# Changing a nanobody against the mical2b CH domain

The target was the calponin-homology (CH) domain of zebrafish [F-actin]-monooxygenase mical2b.

Target sequence: EVRPGRLLLWCQNQTQDYRGVNVTDLNTSWRSGLALCALIHRQRPELIDFDSLNEADCAKNNQLAFDVAEREFGIQPVTTGKEMDAERGPDKLIMVLYLSKFYE

Starting nanobody, numbered sequentially rather than by an antibody scheme: EVQLVESGGGLVQPGGSLRLSCAASGFTFRKDDIIGWVRRAPGKGEELVARILLLFGYTYYADSVKGRFTISADISKNTAYLQMNSLRVEDTAVYYCAREDLSGRGRGAFDIWGQGTLVTVSS

A model of the two together, with the target as the first chain:
């Protein structure tokens, strides 16, 4: 059984040393999409050109990550890049659900 | 028939407590479901009161109920709960249980609703 604290720690370890990525929670830190792209890049660096990403492209970065994860890892998205860039920010419960699928 | 059935509503004095139940019928709760409680007061719109992700028991509460209400679930009993403490007259509403639609249609959409249970807080 996965505890939320263990999921956060795992995410922090997987995204360590990626520029522009400082994972401190399971929602707000993921807005830019760089953290999700870093998770994918850590597993298979060839899938994401991380160095070309601009942290200001929140919706684009997140949608790229969702599309790549679905295509390559079979992880179904539960939200969209647009929703991640919404004014009120990423929804914590949706992010916890989605990130748990990477951990598995 | 796929449905959610609420129970536990009633009349209570301010400061009192009630526990609402929400039982799934025709389907079973899954670990990746998100169950929410939405309330509608007379003459007012809908307010999302609380949400729970069943996988971890991770919760969300509206500011209006934070610290007073606790959402929980028991997957083995196919039931979610809302413990309402320190009730106020302003909490008077019909309370609906619902399952969030995770098909990507956006935040706040629900695909299965209950019929609602009335909670009246009055002295």
């Amino acid at each position: 059984e996965v505890r939320p604290g263990r999921l956060l720690l795992w995410c922090q370890n997987q995204t360590q040393d990626y520029r522009g990525v400082n994972v401190t929670d399971l929602n707000t830190s993921w807005r830019s999409g760089l953290a999700l792209c870093a998770l994918i890049h850590r597993q298979r660096p060839e899938l994401i050109d991380f160095d070309s990403l601009n942290e200001a492209d929140c919706a684009k970065n997140n949608q790229l990550a969702f599309d790549v994860a679905e295509r390559e890892f079979g992880i179904q998205p539960v939200t969209t890049g647009k929703e991640m860039d919404a004014e009120r920010g990423p929804d914590k419960l949706i992010m916890v659900l989605y990130l748990s699928k990477f951990y598995e | 028939e796929v449905q959610l059935v609420e129970s536990g509503g009633g009349l209570v004095q301010p400061g009192g407590s009630l526990r609402l139940s929400c039982a799934a019928s025709g389907f079973t709760f899954r670990k990746d479901d998100i169950i929410g409680w939405v309330r509608r007061a007379p003459g007012k719109g809908e307010e999302l009161v609380a949400r729970i992700l069943l996988l971890f028991g991770y919760t969300y509460y509206a500011d209006s109920v934070k610290g007073r209400f606790t959402i929980s679930a028991d997957i083995s009993k196919n039931t979610a709960y809302l413990q309402m403490n320190s009730l106020r007259v302003e909490d008077t509403a019909v309370y609906y249980c619902a399952r969030e639609d995770l098909s990507g249609r956006g935040r706040g959409a629900f695909d299965i609703w209950g019929q609602g249970t009335l909670v009246t807080v009055s002295s």

However plausible, the structures and binding effects described here were computed, not measured.

## Trial 1: K31R, F56Y, R105L, G106K

The predicted effect of these changes on affinity was beneficial, and the variant became the baseline. Binder R31 formed a new salt bridge with target E1. Y56 kept the phenylalanine's packing against target V2, P4, V96 and S100, adding R3 and a hydrogen bond to the V2 backbone. In CDR3, L105 settled against target V78 and T80, where arginine had found no steady partner, while K106 made no lasting contact. The added nonpolar packing plausibly helped, but no change was isolated.

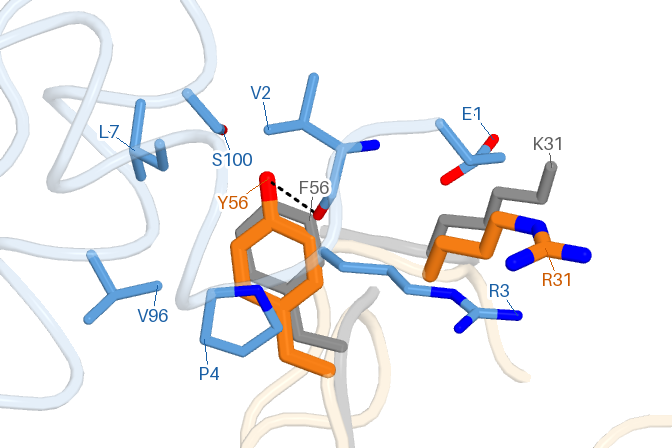
F56Y and K31R, with old side chains gray, new ones orange, and target residues including E1, V2, P4 and V96 blue. These views use one predicted model apiece and draw its polar contacts as dashes; the description keeps to bonds found in a majority of the models.

## Trial 2: R107P

The R107P variant's predicted affinity sank far below the baseline. Despite lying near the like-charged target R88, the arginine had packed against it and D91, formed a salt bridge with E83 and hydrogen-bonded to the G89 backbone. The variant could not be placed reliably. Proline offers neither charge nor a hydrogen-bond donor, and in this version of the loop apparently nothing compensated.

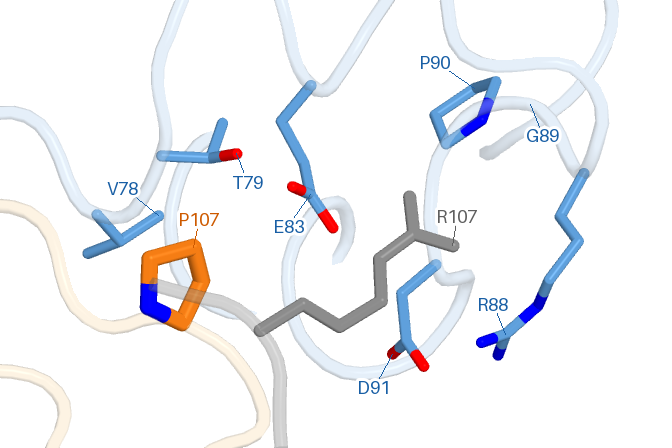
R107P beside target E83, R88, G89 and D91.

## Trial 3: D32I, Y56L, Y58Q, L105Y

This variant was dropped, being predicted to bind far worse. Binder D32 had rested on target L97, L105 on V78 and T80, and the two tyrosines on a patch around P4 and V96. No dependable binding mode emerged. Removing both broad aromatic faces from CDR2 was a likely cause, though the other changes may have contributed.

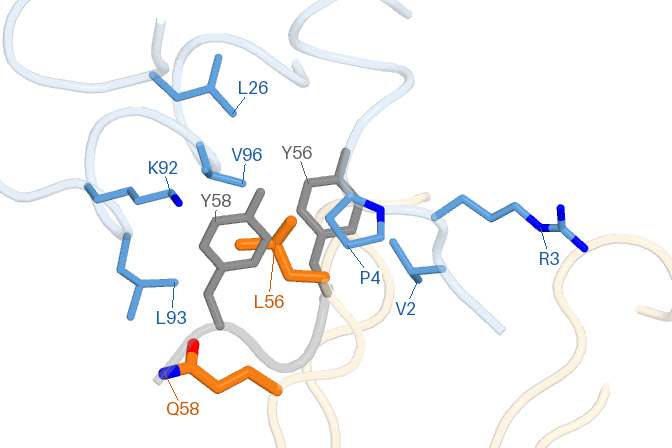
Y56L and Y58Q beside target V2, P4, K92, L93 and V96.

## Trial 4: R51F

R51F yielded a binder expected to grip the target less firmly than the baseline. R51 had paired with target D91 while lying against L93, a dual role suited to arginine's charged tip and aliphatic stem. The variant's placement was uncertain, but phenylalanine cannot form that salt bridge, which probably explained the loss.

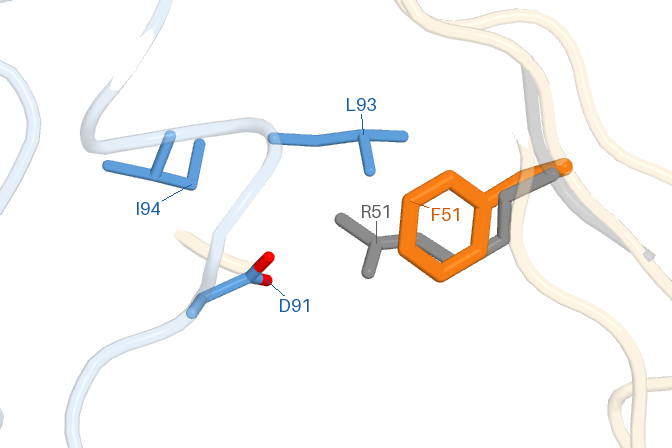
R51F, laid onto the baseline's pose, with target D91, L93 and I94.

## Trial 5: G104A

Following G104A, the modelled complex was more stable, and the change was carried forward. Neither residue touched the target steadily, and binder R107 even lost its packing against target D91, so the contacts did not explain the gain. Alanine may have restricted a flexible CDR3 to more useful shapes.

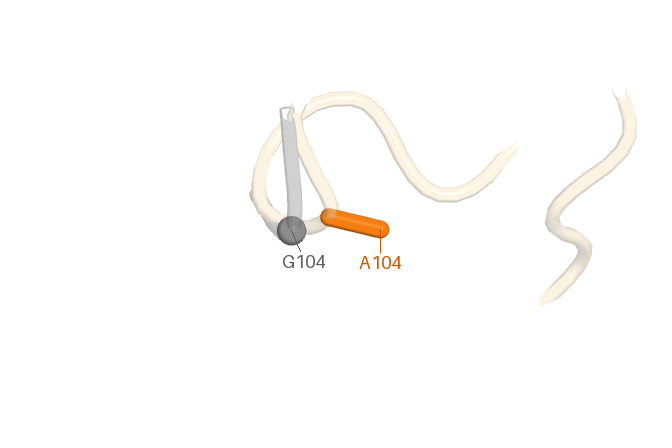
G104A, with no target residue close enough to be drawn.

## Trial 6: R51V, L55I, Y56V, Y58L

The computed effect of this set on affinity was severely detrimental, and no trustworthy pose remained. Binder L55 had only grazed the target, but R51 had held the salt bridge to target D91, and the tyrosines had covered V2, P4 and the helix face from K92 to S100. Smaller aliphatic side chains presumably replaced neither the charge nor the coverage.

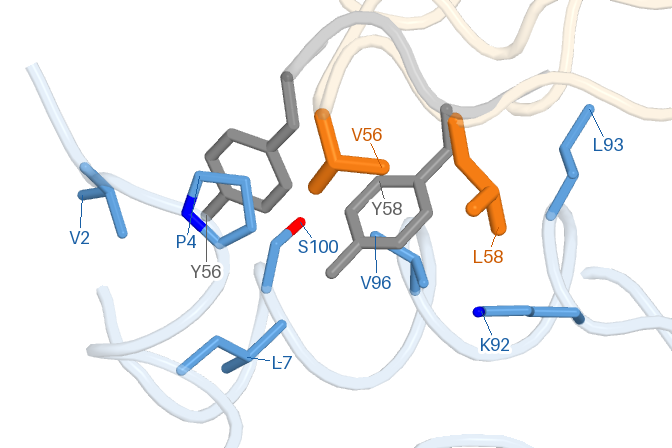
Y58L and Y56V, laid onto the baseline's pose, with target V2, P4, L93 and V96.

## Trial 7: L55V, Y56V, K106G, R107Y

This variant's affinity was predicted to fall well below the baseline, with its position unresolved. Binder L55 and K106 had made only glancing contacts. Suspicion therefore fell on losing the Y56 ring from target V2, V96 and S100, and the R107 salt bridge to target E83.

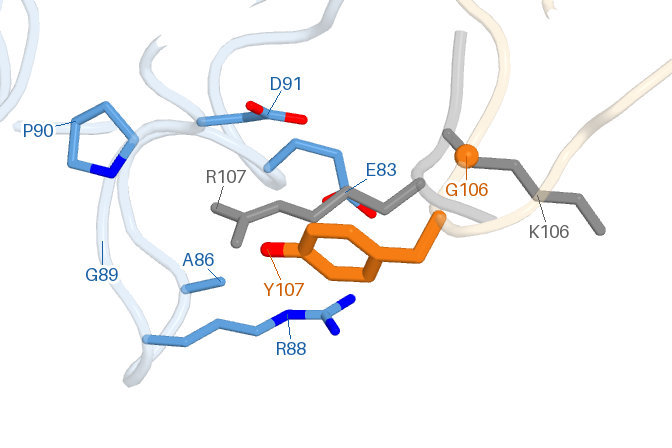
R107Y and K106G, overlaid on the baseline's pose, with target E83, R88 and D91.

## Trial 8: T59M, L102Y, L105H, R107Q

This combination was discarded, with much weaker binding predicted. Binder L102 had lain against target L97, and L105 along V78, T79 and T80, while T59 only brushed L93. No new contacts could be trusted. Replacing both leucines with more polar rings may have spoiled the fit, and glutamine lacked the charge with which R107 had engaged target E83.

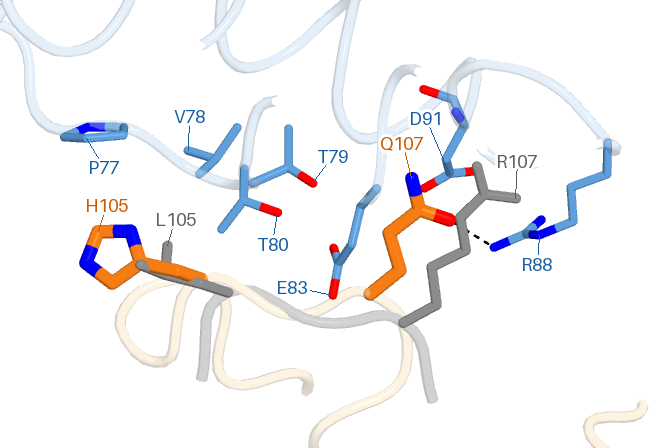
R107Q and L105H beside target V78, T80, E83 and R88.

## Trial 9: Y56V, A104F, L105P, R107S

These changes yielded a binder modelled to hold the target far less firmly than the baseline. They removed the side chains touching three target patches, around V96, V78 and E83, and added bulk at binder position 104, which had no steady contact. Without a credible pose, the blame could not be apportioned.

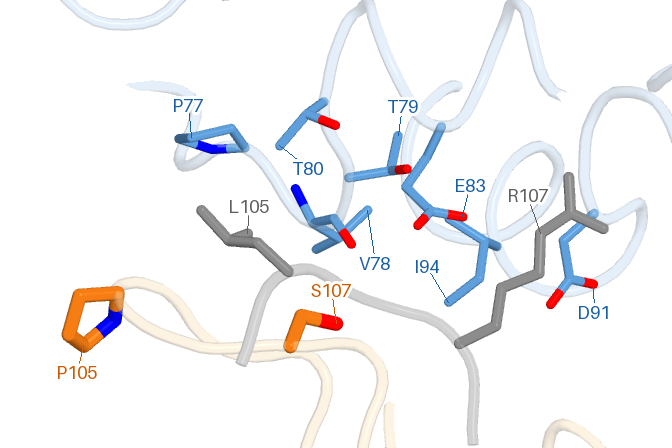
R107S and L105P, overlaid on the baseline's pose, with target V78, T80, E83 and D91.

## Trial 10: D32E, Y56F, R107P, A109S

Following these changes, the predicted complex was about equally stable, and the baseline stayed. Binder E32 lost the aspartate's salt bridge to target K101 and merely brushed L97. F56 kept target V2 and V96, exchanging S100 for R3 and P4, and S109 made no steady contact.

P107 gave up arginine's polar bonds but nestled against target E83, D91 and I94. Its tolerance here, unlike in trial 2, suggested that the surrounding loop mattered, since it now carried A104 and S109.

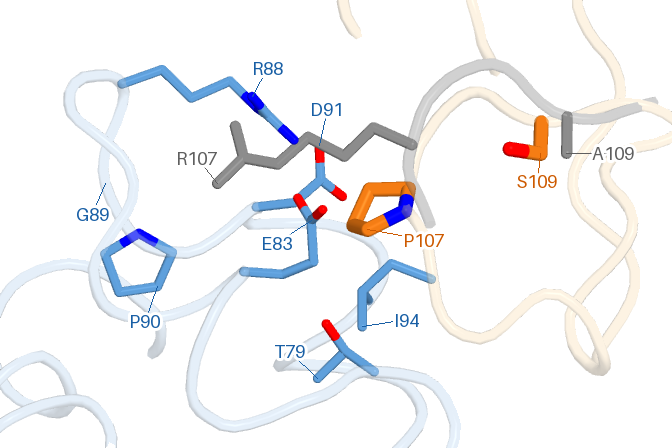
R107P and A109S with target E83, R88, D91 and I94.

## Trial 11: D32E, L55A, L105R, K106G

The expected effect on affinity was strongly detrimental, and the binder found no convincing placement. L105R replaced the leucine lying along target V78 to T80 with the arginine that had made no steady contact at the start. That was a plausible culprit, although altering D32, which touched target L97 and K101, or trimming the two peripheral side chains could also have mattered.

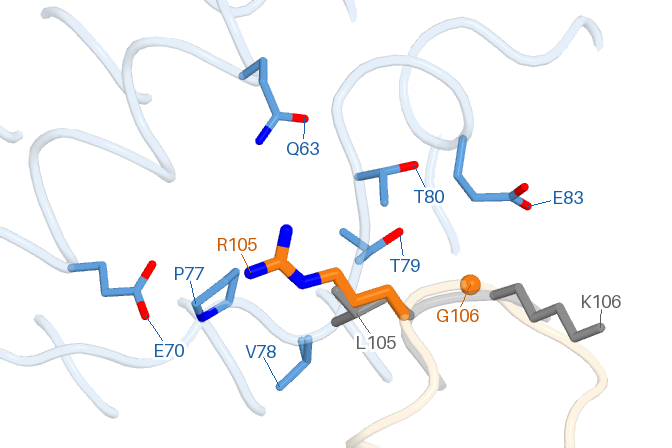
L105R and K106G beside target V78, T79, T80 and E83.

## Trial 12: L55K, Y56V, K106G, R107Y

The variant's computed affinity dropped far below the baseline, again without a reliable structure. It differed from trial 7 only in having lysine rather than valine at binder position 55. The similar result pointed toward the shared changes, including the loss of the ring against target V2 and V96.

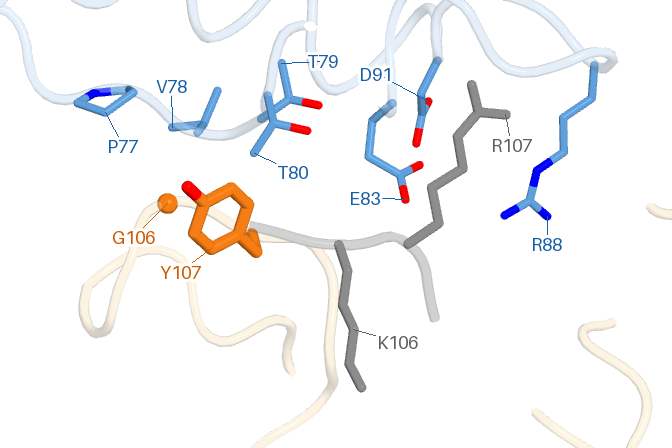
R107Y and K106G, laid onto the baseline's pose, with target T80, E83, R88 and D91.

## Trial 13: G57S, R107P, G108L, A109T

This variant was a keeper, predicted to bind better, and became the baseline. P107 again traded arginine's polar bonds for packing against target E83, D91 and I94, removing a positive charge from beside R88. Binder K106 also gained packing against E83.

S57, L108 and T109 had no steady target contacts, so any contribution was probably indirect. Both variants that accommodated P107 had A104 and a hydroxyl side chain at 109, hinting that proline needed a suitably shaped loop.

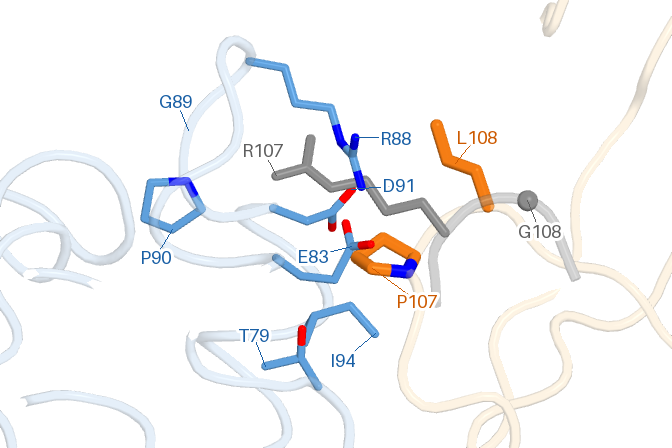
R107P and G108L with target E83, R88, D91 and I94.

## Trial 14: D32S, Y58E, T59P, E100T

Following these changes, the complex was predicted to be far less stable, and its geometry was unclear. Binder Y58 had covered target P4, K92, L93 and V96 and hydrogen-bonded to K92. Glutamate probably suited that largely nonpolar patch poorly, and proline next door may have distorted the strand. D32 had also leaned on target L97, whereas T59 and E100 scarcely reached the target.

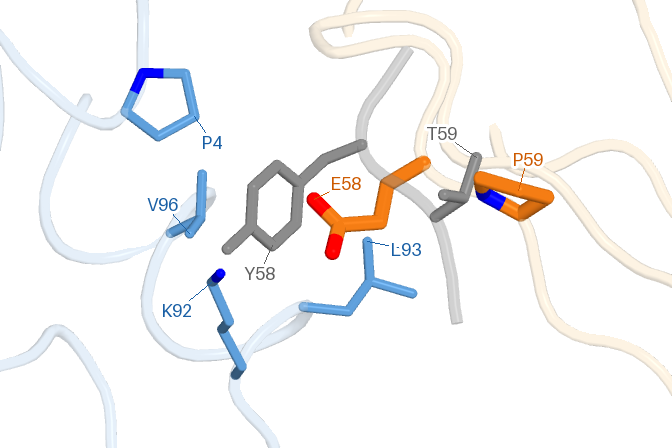
Y58E and T59P beside target P4, K92, L93 and V96.

## Trial 15: L53F

The predicted effect of L53F on affinity was severely detrimental. Leucine had sat against target L93, V96 and L97, on one face of a helix, and the variant could not be positioned with confidence. Since phenylalanine is also hydrophobic, the problem was probably its size or shape.

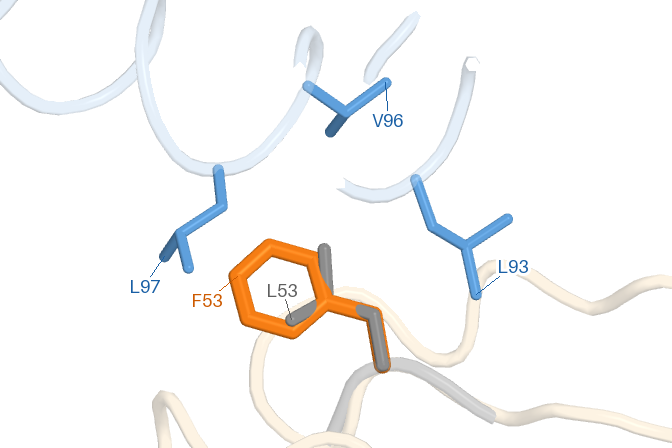
L53F, overlaid on the baseline's pose, with target L93, V96 and L97.

## Trial 16: R51M, E100L, L102W, P107E

This variant's modelled affinity fell far below the baseline, leaving no well-defined complex. R51M removed the salt-bridge partner of target D91, while P107E put an acid where proline had touched target E83 and D91, plausibly causing repulsion. Tryptophan may also have been too large where binder L102 had met target L97. E100 had only skimmed target I94.

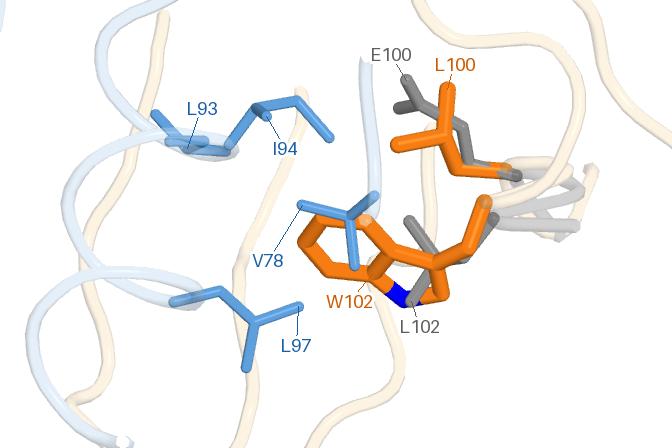
L102W and E100L, laid onto the baseline's pose, with target V78, L93, I94 and L97.

## Trial 17: Y56R

The Y56R variant was dropped, with far poorer binding expected. Tyrosine had spread across target V2, R3, P4, V96 and S100, and arginine gave no reliable pose. A flexible, charged chain probably covered this surface less well than a ring, and it may have been repelled by target R3.

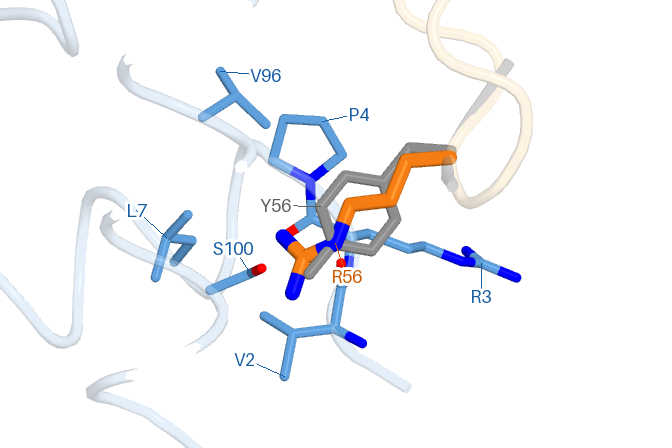
Y56R, overlaid on the baseline's pose, with target V2, R3, P4, V96 and S100.

## Trial 18: R51Y, Y56M, Y58W, L105A

These changes yielded a binder predicted to grip far less firmly than the baseline, in no clear orientation. It lacked the arginine that paired with target D91, the ring over V2 and most of the side chain along P77 to T80. With so much removed, tryptophan at binder position 58 could not be judged separately.

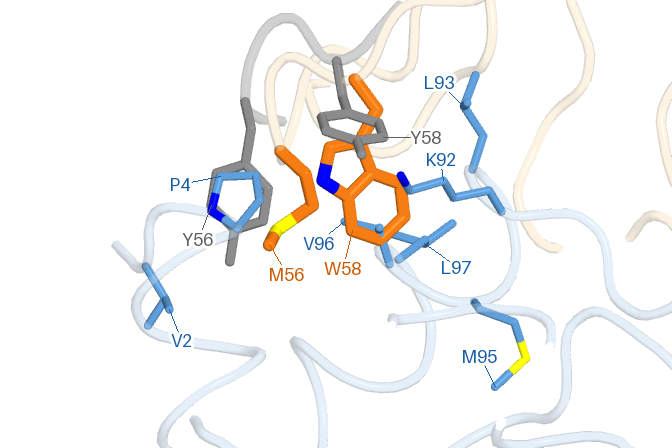
Y58W and Y56M, laid onto the baseline's pose, with target V2, P4, K92, L93 and V96.

## The final design

The best design came from trial 13 and carried K31R, F56Y, G57S, G104A, R105L, G106K, R107P, G108L and A109T. It was predicted to bind far better than the start, with moderate confidence in the modelled interface.

Final sequence: EVQLVESGGGLVQPGGSLRLSCAASGFTFRRDDIIGWVRRAPGKGEELVARILLLYSYTYYADSVKGRFTISADISKNTAYLQMNSLRVEDTAVYYCAREDLSALKPLTFDIWGQGTLVTVSS

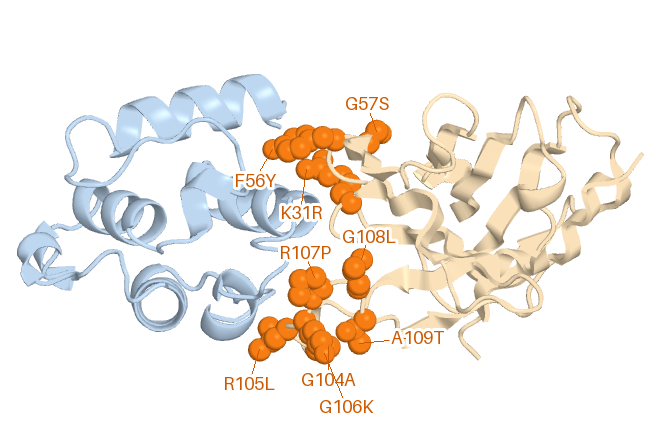
The final complex, with the target pale blue, the binder pale orange and side chains that differ from the start as orange spheres.

## What this target wants from a binder

The predictions favored well-fitted nonpolar cover over the target's L93, V96 and L97 helix face and the neighboring V2 and P4. Binder I34, L53 and L102 supplied aliphatic packing, Y56 and Y58 supplied rings, and D32 also rested on L97. Phenylalanine appeared workable at 56. At 51, they favored arginine, paired with target D91.

In CDR3, they favored alanine over glycine at 104 and, within combined changes, leucine at 105 along target P77 to T80, with K106 against E83. Proline at 107 fitted against target E83, D91 and I94, but only alongside other loop changes.

The clearest things to avoid, each tested alone, were phenylalanine at 51 or 53 and arginine at 56. Variants that lost a ring at 56 or 58, or the leucine at 105, were also consistently predicted to bind far worse, although most carried several changes at once.